# Fitting a minibinder to the surface of PrpE

This site on PrpE, the asymmetrical bis(5'-nucleosyl)-tetraphosphatase of Bacillus anthracis, mixes lysines and arginines with acidic groups, nonpolar patches and exposed loop backbone. A binder must displace water from this surface and repay the cost through packing and polar pairing.

Target sequence: MKYDIIGDIHGCLQEFQNLTEKLGYNWSSGLPVHPDQRKLAFVGDITDRGPHSLRMIEIVWELVIHKKVAYYAPGNHCNKLYRFFLGRNVTIAHGLETTVAEYEALPSHKQNMIKEKFITLYEQSPLYHILDEKRLLVCHAGIRQDYIGRQDKKVQTFVLYGDITGEKHADGSPVRRDWAKEYKGTTWIVYGHTPVKEPRFVNHTVNIDTGAVFGGRLTALRYPEMETVSVPSSLPFVPEKFRPIS

Starting binder: DEEDEFTEDDEESFQYGKDLLTRLADQVNGFEDMIAFAKKVQSSPRQSEKQVYIAFDIFFDVVDEFLSPDNF

Structure prediction before any mutation:
């Protein structure tokens, strides 16, 4: 099976359409369909910050739940939106406010439809996908080798937020460990979450989050070819969002 | 099964959550009462399923606030 793994979209629908068209997907049906039966895989964070978060929910729901031709691994923004839709008390901040604003502008029957679609998408999706007979793993923020096969809260925290210590650098940014340098497995781990200027290959891992919503690029990894393809973002460039690891 | 309380794996997850919250306590503003509540729930010998998800909702909000200066 061949895959196109898509970095953090954050409501950047135009960039997602441009990227999939560049990858050879046809949109004549209103959904991206590849003539060679390639399947899309999403590293999460399809919502928040960008202009078309609800439409991204609908498209991903159609591909994953209805058509069953794509894979979705939840990110931290997805977890927070899920808790919001369940009526739990979440802080509407750090990007969620744009998705909530789109949602609140809808009439109530459309609100109910999009809410139910996202809840279904989130609940039916595992923390990470093990694909291609364990040769490929797709997740949001990375995973340690000794966490593969586990689903507990420690693993959930790592997969959603990355390798955090609870410490901050002098400039106030959070300390994040570079787990990829210690990864010695042969399974390819494809992830996002932390924007990088270029796709970052370390051992058998690759970070494909090139910061589309922050004016970088939207990037896909073609598997098993191991080729990256990207398109430029139309949004303003925010250079401080692209920090080096360590 | 009628028991809605934690397994041993859940207890390890709660200890992890409590330890991380302790490290984060001075790194975020405006979350002091929520952190105290989450730690209290996570320190109880038995918890309901509802208490569990409330404690982890608080935990994720605190982590999200801690990471707010960053690029996620």
């Amino acid at each position: 099976m061949k895959y196109d793994i898509i970095g953090d979209i954050h409501g950047c629908l135009q960039e997602f359409q441009n990227l999939t068209e560049k990858l050879g997907y046809n949109w004549s049906s209103g959904l991206p369909v590849h003539p060679d039966q390639r399947k899309l895989a999403f590293v999460g964070d399809i919502t928040d910050r960008g202009p078309h978060s609800l439409r991204m929910i609908e498209i991903v729901w159609e591909l994953v739940i209805h058509k069953k031709v794509a894979y979705y691994a939840p990110g931290n923004h997805c977890n927070k939106l899920y808790r919001f839709f369940l009526g739990r008390n979440v802080t509407i901040a750090h990007g969620l406010e744009t998705t909530v604003a789109e949602y609140e502008a809808l009439p109530s029957h459309k609100q109910n439809m999009i809410k139910e679609k996202f809840i279904t998408l989130y609940e039916q999706s595992p923390l990470y996908h093990i694909l291609d007979e364990k040769r490929l793993l797709v997740c949001h923020a990375g995973i340690r080798q000794d966490y593969i096969g586990r689903q507990d809260k420690k693993v959930q925290t790592f997969v959603l937020y990355g390798d955090i210590t609870g410490e901050k650098h002098a400039d106030g940014s959070p300390v994040r460990r570079d787990w990829a340098k210690e990864y010695k497995g042969t399974t390819w781990i494809v992830y996002g979450h932390t924007p990088v200027k270029e796709p970052r290959f370390v051992n058998h891992t690759v970070n494909i989050d090139t910061g589309a919503v922050f004016g970088g690029r939207l990037t896909a990894l073609r598997y098993p070819e191991m080729e990256t393809v990207s398109v430029p973002s139309s949004l303003p460039f925010v250079p401080e969002k692209f920090r080096p690891i360590s | 099964d009628e028991e809605d309380e934690f397994t041993e794996d859940d207890e390890e997850s709660f200890q992890y959550g409590k330890d991380l919250l302790t490290r984060l306590a001075d790194q975020v503003n405006g979350f002091e009462d929520m952190i105290a509540f989450a730690k209290k729930v996570q320190s109880s010998p038995r918890q309901s399923e509802k208490q569990v998800y409330i404690a982890f909702d608080i935990f994720f909000d605190v982590v999200d606030e801690f990471l707010s200066p960053d690029n996620f």

All structures and outcomes here come from computational predictions of the interface, not from measurements. Each design modifies the baseline, the best binder so far. Residues numbered above 72 belong to the target, and the rest to the binder unless marked otherwise.

## Gln27 to His, Phe66 to Gln

The backbone of binder Gln27 hydrogen-bonds to target Lys168, while Phe66 rests against Gly166, Glu167, Lys168 and Pro174. Put simply, these mutations are predicted to make the binder stick less tightly, so the baseline stays. No reliable pose emerges, leaving lost aromatic packing as only a possible cause.

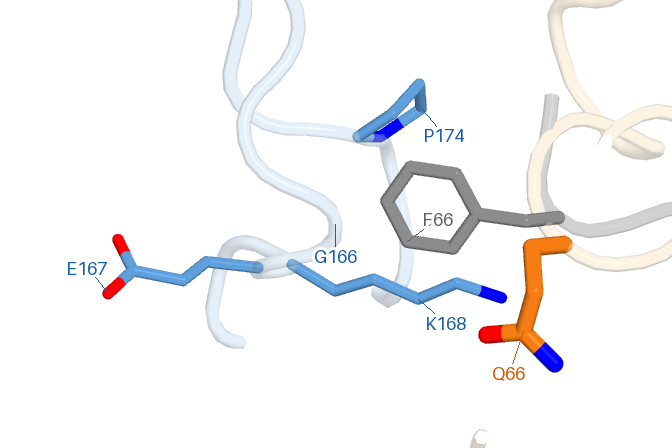
Phe66 to Gln beside target Gly166, Glu167, Lys168 and Pro174, with the old side chain gray, the new orange and the target residues blue. These views use one predicted model apiece and draw its polar contacts as dashes; the text follows the consensus of the predictions, so the two can differ.

## Gln27 to Glu, Tyr53 to Phe, Leu67 to Phe

Gln27 bonds to Lys168, Tyr53 leans on Arg88, and Leu67 contacts Tyr161, Ile164 and Pro174. The prediction: a worse binder, which is dropped. Glu27 forms a salt bridge with Lys168, Phe53 moves to Lys153, and Phe67 adds Arg176. Asp57, Phe60 and Phe66 lose some packing, perhaps outweighing those gains.

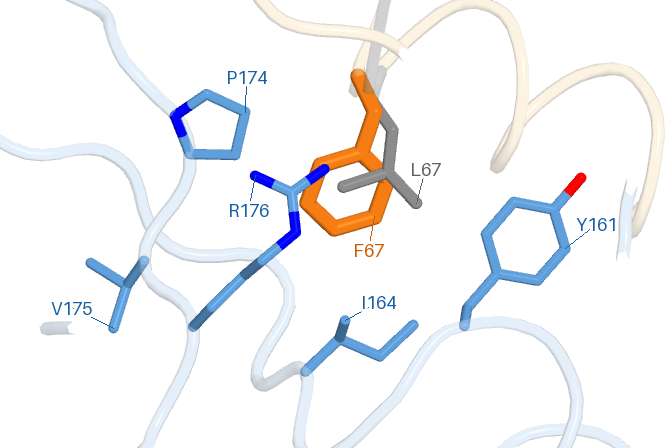
Leu67 to Phe near target Tyr161, Ile164, Pro174 and Arg176.

## Asp9 to Glu, Tyr16 to Phe

In the first helix, Asp9 has no steady partner and Tyr16 lies against Lys154 and Thr157. The computed verdict is beneficial, and both mutations join the baseline. Glu9 forms a salt bridge with Arg150, despite nearby acidic Asp152, while Phe16 preserves the ring's contacts. Either longer reach or removal of the hydroxyl could help.

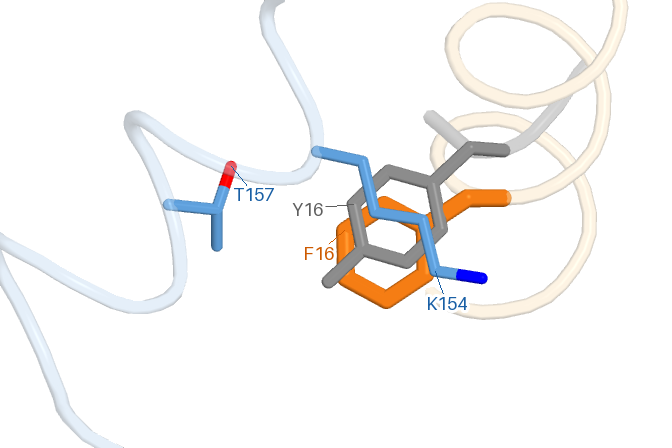
Tyr16 to Phe beside target Lys154 and Thr157.

## Phe16 to Glu

Phe16 covers Lys154 and Thr157. All told, the variant is predicted to bind far more weakly and is discarded. Glu16 finds no lasting contact, suggesting that this patch needs nonpolar packing despite the lysine's charge.

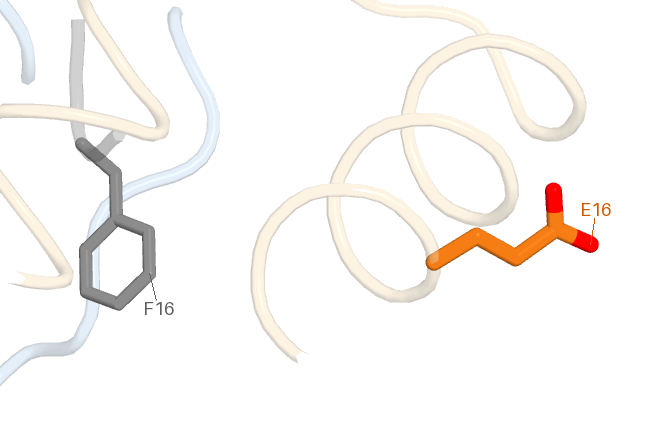
Phe16 to Glu, with the old binder overlaid on the new pose and no target residue close enough to draw.

## Glu9 to Asp, Gln27 to Glu

Glu9 pairs with Arg150, and Gln27 now hydrogen-bonds to the Gly166 backbone. In the model, this variant binds less strongly than the baseline, which stands. Asp9 keeps the salt bridge but loses packing against Arg150, while Glu27 trades its hydrogen bond for contact with Lys168. Either loss might matter.

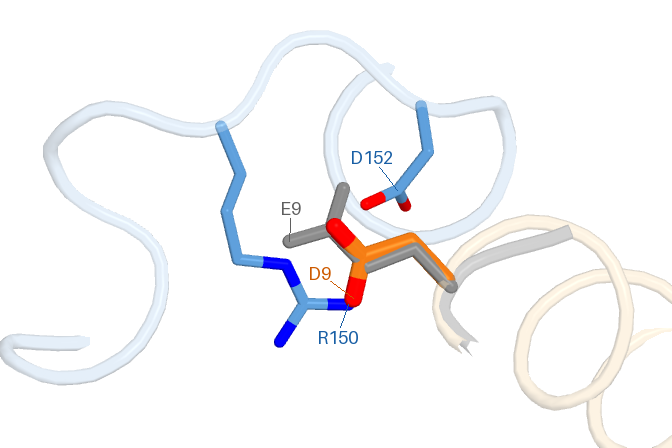
Glu9 to Asp near target Arg150 and Asp152.

## Arg23 to Lys, Asp61 to Glu

Arg23 hydrogen-bonds to the Thr165 backbone, and Asp61, in the third helix, to Thr91. Simply put, the binder is expected to stick more tightly, and both mutations are kept. Lys23 preserves its bond. Glu61 holds Thr91 while reaching Val90 and forming a salt bridge with Arg83, so its extra methylene is a plausible, though unisolated, cause.

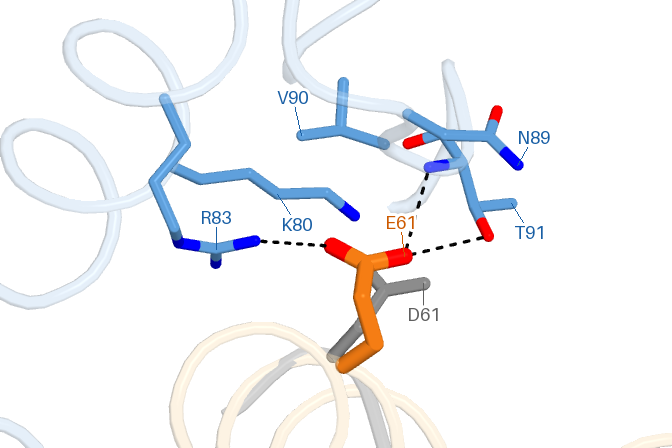
Asp61 to Glu among target Arg83, Val90 and Thr91.

## Gln27 to Asp, Asp70 to Met, Phe72 to Tyr

Gln27 bonds to Gly166. In the binder's tail, Asp70 pairs with Arg176 and Arg243, and Phe72 touches Arg176, His193, Thr194 and Pro195. The modelled result: a worse binder, not retained. Asp27 shifts to Lys168, Met70 forfeits the salt bridges, and Tyr72 adds a hydrogen bond to Arg176. Glu12 also loses salt bridges, so the cost may be distributed.

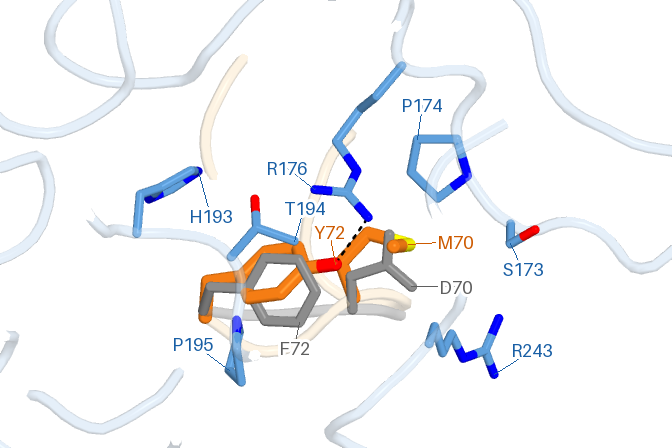
Phe72 to Tyr and Asp70 to Met near target Pro174, Arg176, His193 and Arg243.

## Phe56 to Asp

Phe56, in the third helix, lies against Lys153. The predicted verdict is detrimental, so phenylalanine stays. Asp56 does form a salt bridge with Lys153, but an exposed ion pair probably repays less than a ring covering the lysine's hydrocarbon stem.

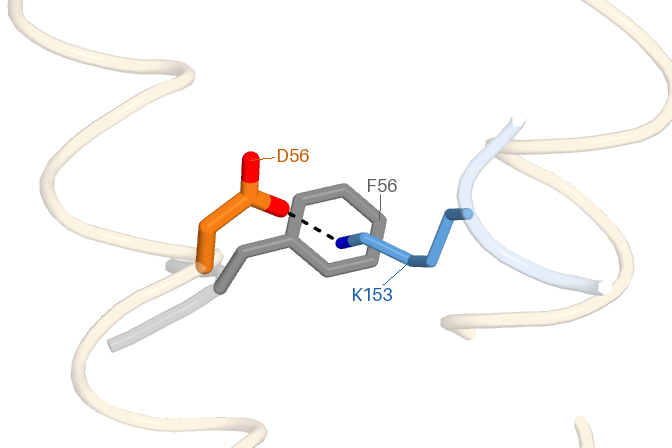
Phe56 to Asp beside target Lys153.

## Asp70 to Ser

Asp70 touches Pro174, pairs with Arg176 and Arg243, and bonds through its backbone to Lys241. Overall, computed binding is about the same, and the baseline is unchanged. Ser70 touches only Ser173, suggesting that those salt bridges contribute little net benefit.

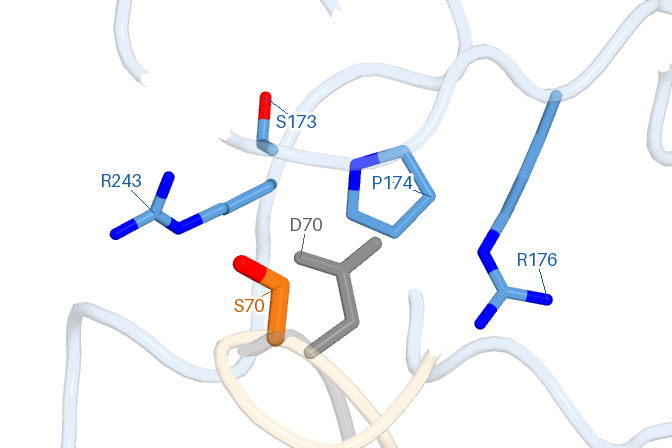
Asp70 to Ser near target Ser173, Pro174, Arg176 and Arg243.

## Leu24 to Ile

Leu24, in the first helix, sits against Gly166. The variant is predicted to bind slightly more strongly than the baseline and replaces it. Ile24 touches the same glycine, while the tail gains hydrogen bonds and some Pro174 packing disappears. These contacts do not clearly explain the gain.

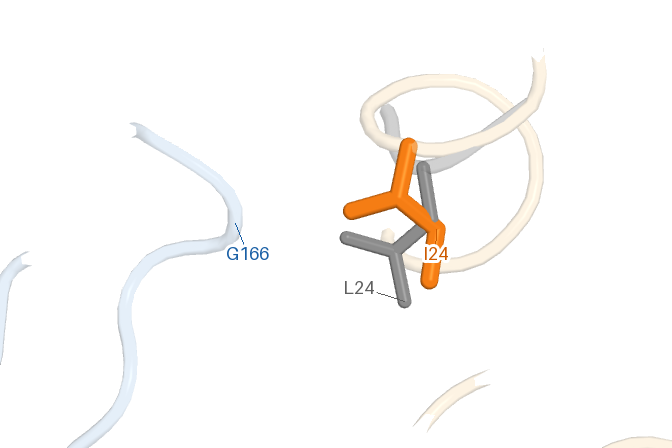
Leu24 to Ile beside target Gly166.

## Glu3 to Asp, Phe66 to Asn

Glu3 has no stable contact, whereas Phe66 spans Gly166 to Lys168. In short, the modelled binder sticks far less tightly, and neither mutation is kept. Asp3 remains unengaged, Asn66 offers only a backbone hydrogen bond to Lys168, and the pose shifts. Losing the ring is the likelier cause.

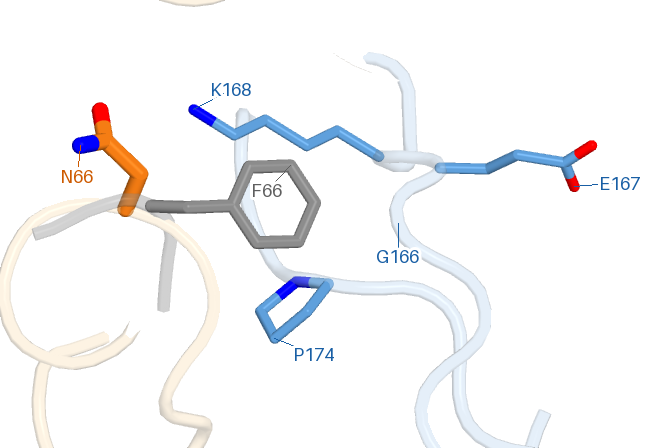
Phe66 to Asn near target Gly166, Glu167, Lys168 and Pro174.

## Phe31 to Lys, Gln42 to Leu, Tyr53 to Glu

Loop residue Phe31 grazes Thr91, while Gln42, in the second helix, and Tyr53 currently lack steady partners. The prediction: a better binder, with all three carried forward. Lys31 still only grazes Thr91 and Leu42 stays unengaged, but Glu53 forms a salt bridge with Arg88. That pairing may explain the gain, although the other mutations could contribute.

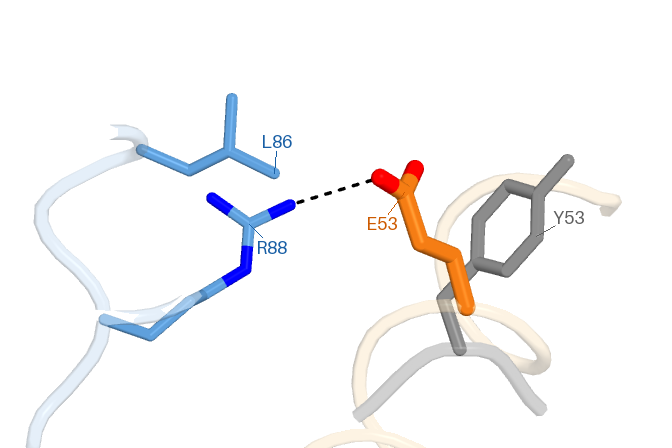
Tyr53 to Glu beside target Leu86 and Arg88.

## Glu53 to Arg, Asp70 to Ser

Glu53 pairs with Arg88, and Asp70 with Arg243. The computed verdict is detrimental, so the baseline holds. Arg53 puts positive charge beside Arg88, and Ser70 keeps only its Pro174 contact. Because Ser70 alone is neutral on an earlier baseline, the charge reversal is probably responsible.

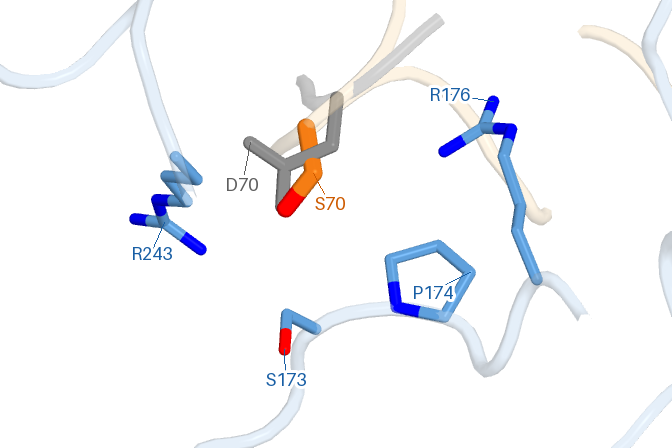
Asp70 to Ser among target Ser173, Pro174, Arg176 and Arg243.

## Leu67 to Ser

Leu67, ending the third helix, contacts Tyr161, Ile164 and Pro174. All told, the variant is expected to bind much as before, and leucine stays. Ser67 retains only Tyr161. New contacts from Gln27 and Asp64 may compensate, or the lost packing may matter little.

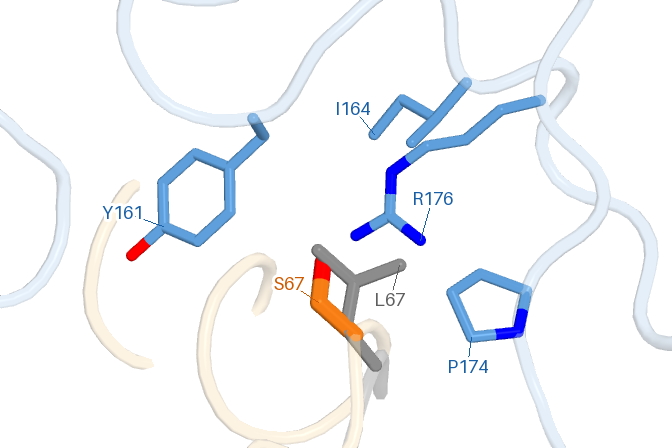
Leu67 to Ser near target Tyr161, Ile164 and Pro174.

## Asp64 to Gln, Asp70 to Tyr

Asp64 pairs with Lys80 and hydrogen-bonds to Tyr161, while Asp70 pairs with Arg243. The modelled variant binds about as strongly as the baseline, which remains. Gln64 hydrogen-bonds to Lys80 and touches His94, and Tyr70 spreads over Gly172, Ser173, Pro174 and Arg243. Added packing may offset the lost salt bridges.

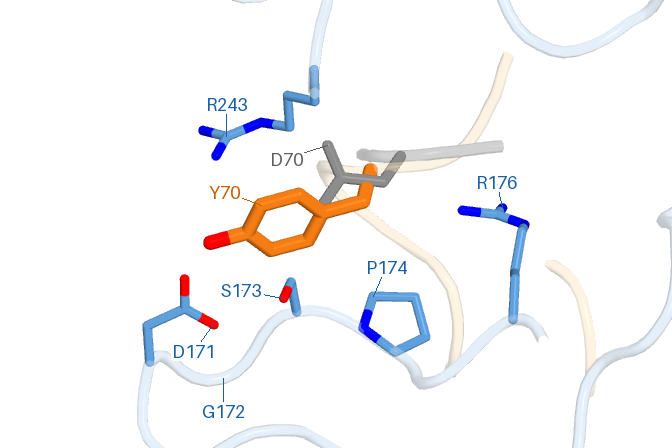
Asp70 to Tyr beside target Gly172, Ser173, Pro174 and Arg243.

## What this target wants from a binder

The best design carries Asp9 to Glu, Tyr16 to Phe, Arg23 to Lys, Leu24 to Ile, Phe31 to Lys, Gln42 to Leu, Tyr53 to Glu and Asp61 to Glu. It is predicted to bind far better than the start, with a confidently modelled interface.

Final sequence: DEEDEFTEEDEESFQFGKDLLTKIADQVNGKEDMIAFAKKVLSSPRQSEKQVEIAFDIFFEVVDEFLSPDNF

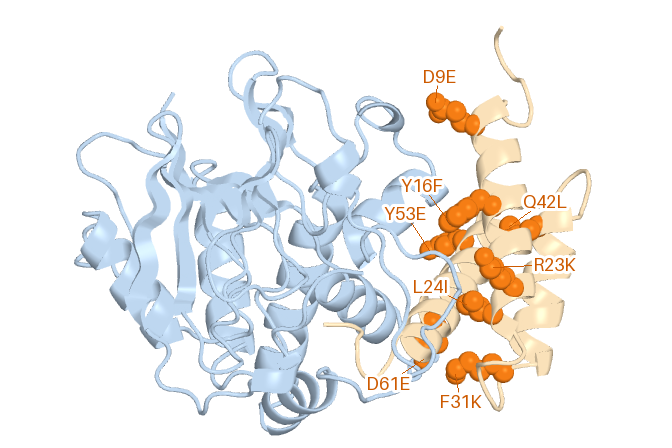
The final complex, with the target pale blue, the binder pale orange and side chains that differ from the start as orange spheres.

The predictions favor aromatic rings at binder positions 16 and 56, against the target helix bearing Lys153, Lys154 and Thr157, and probably at 66, against the Gly166 loop. Phe59, Phe60 and Val63 extend the packing but are untested. Isoleucine has a slight edge over leucine at 24.

They also favor designs with glutamates at 53 and 61, facing target Arg88 and Arg83, and perhaps at 9, although its Arg150 salt bridge is absent from the final model. Each of these arrives alongside other mutations. Positions 67 and 70 tolerate serine despite losing contacts.

The predictions argue against trading the rings at 16, 56 or 66 for small polar or acidic groups, even beside a lysine, and against arginine at 53. Every design replacing Gln27 also fares worse, though none changes it alone.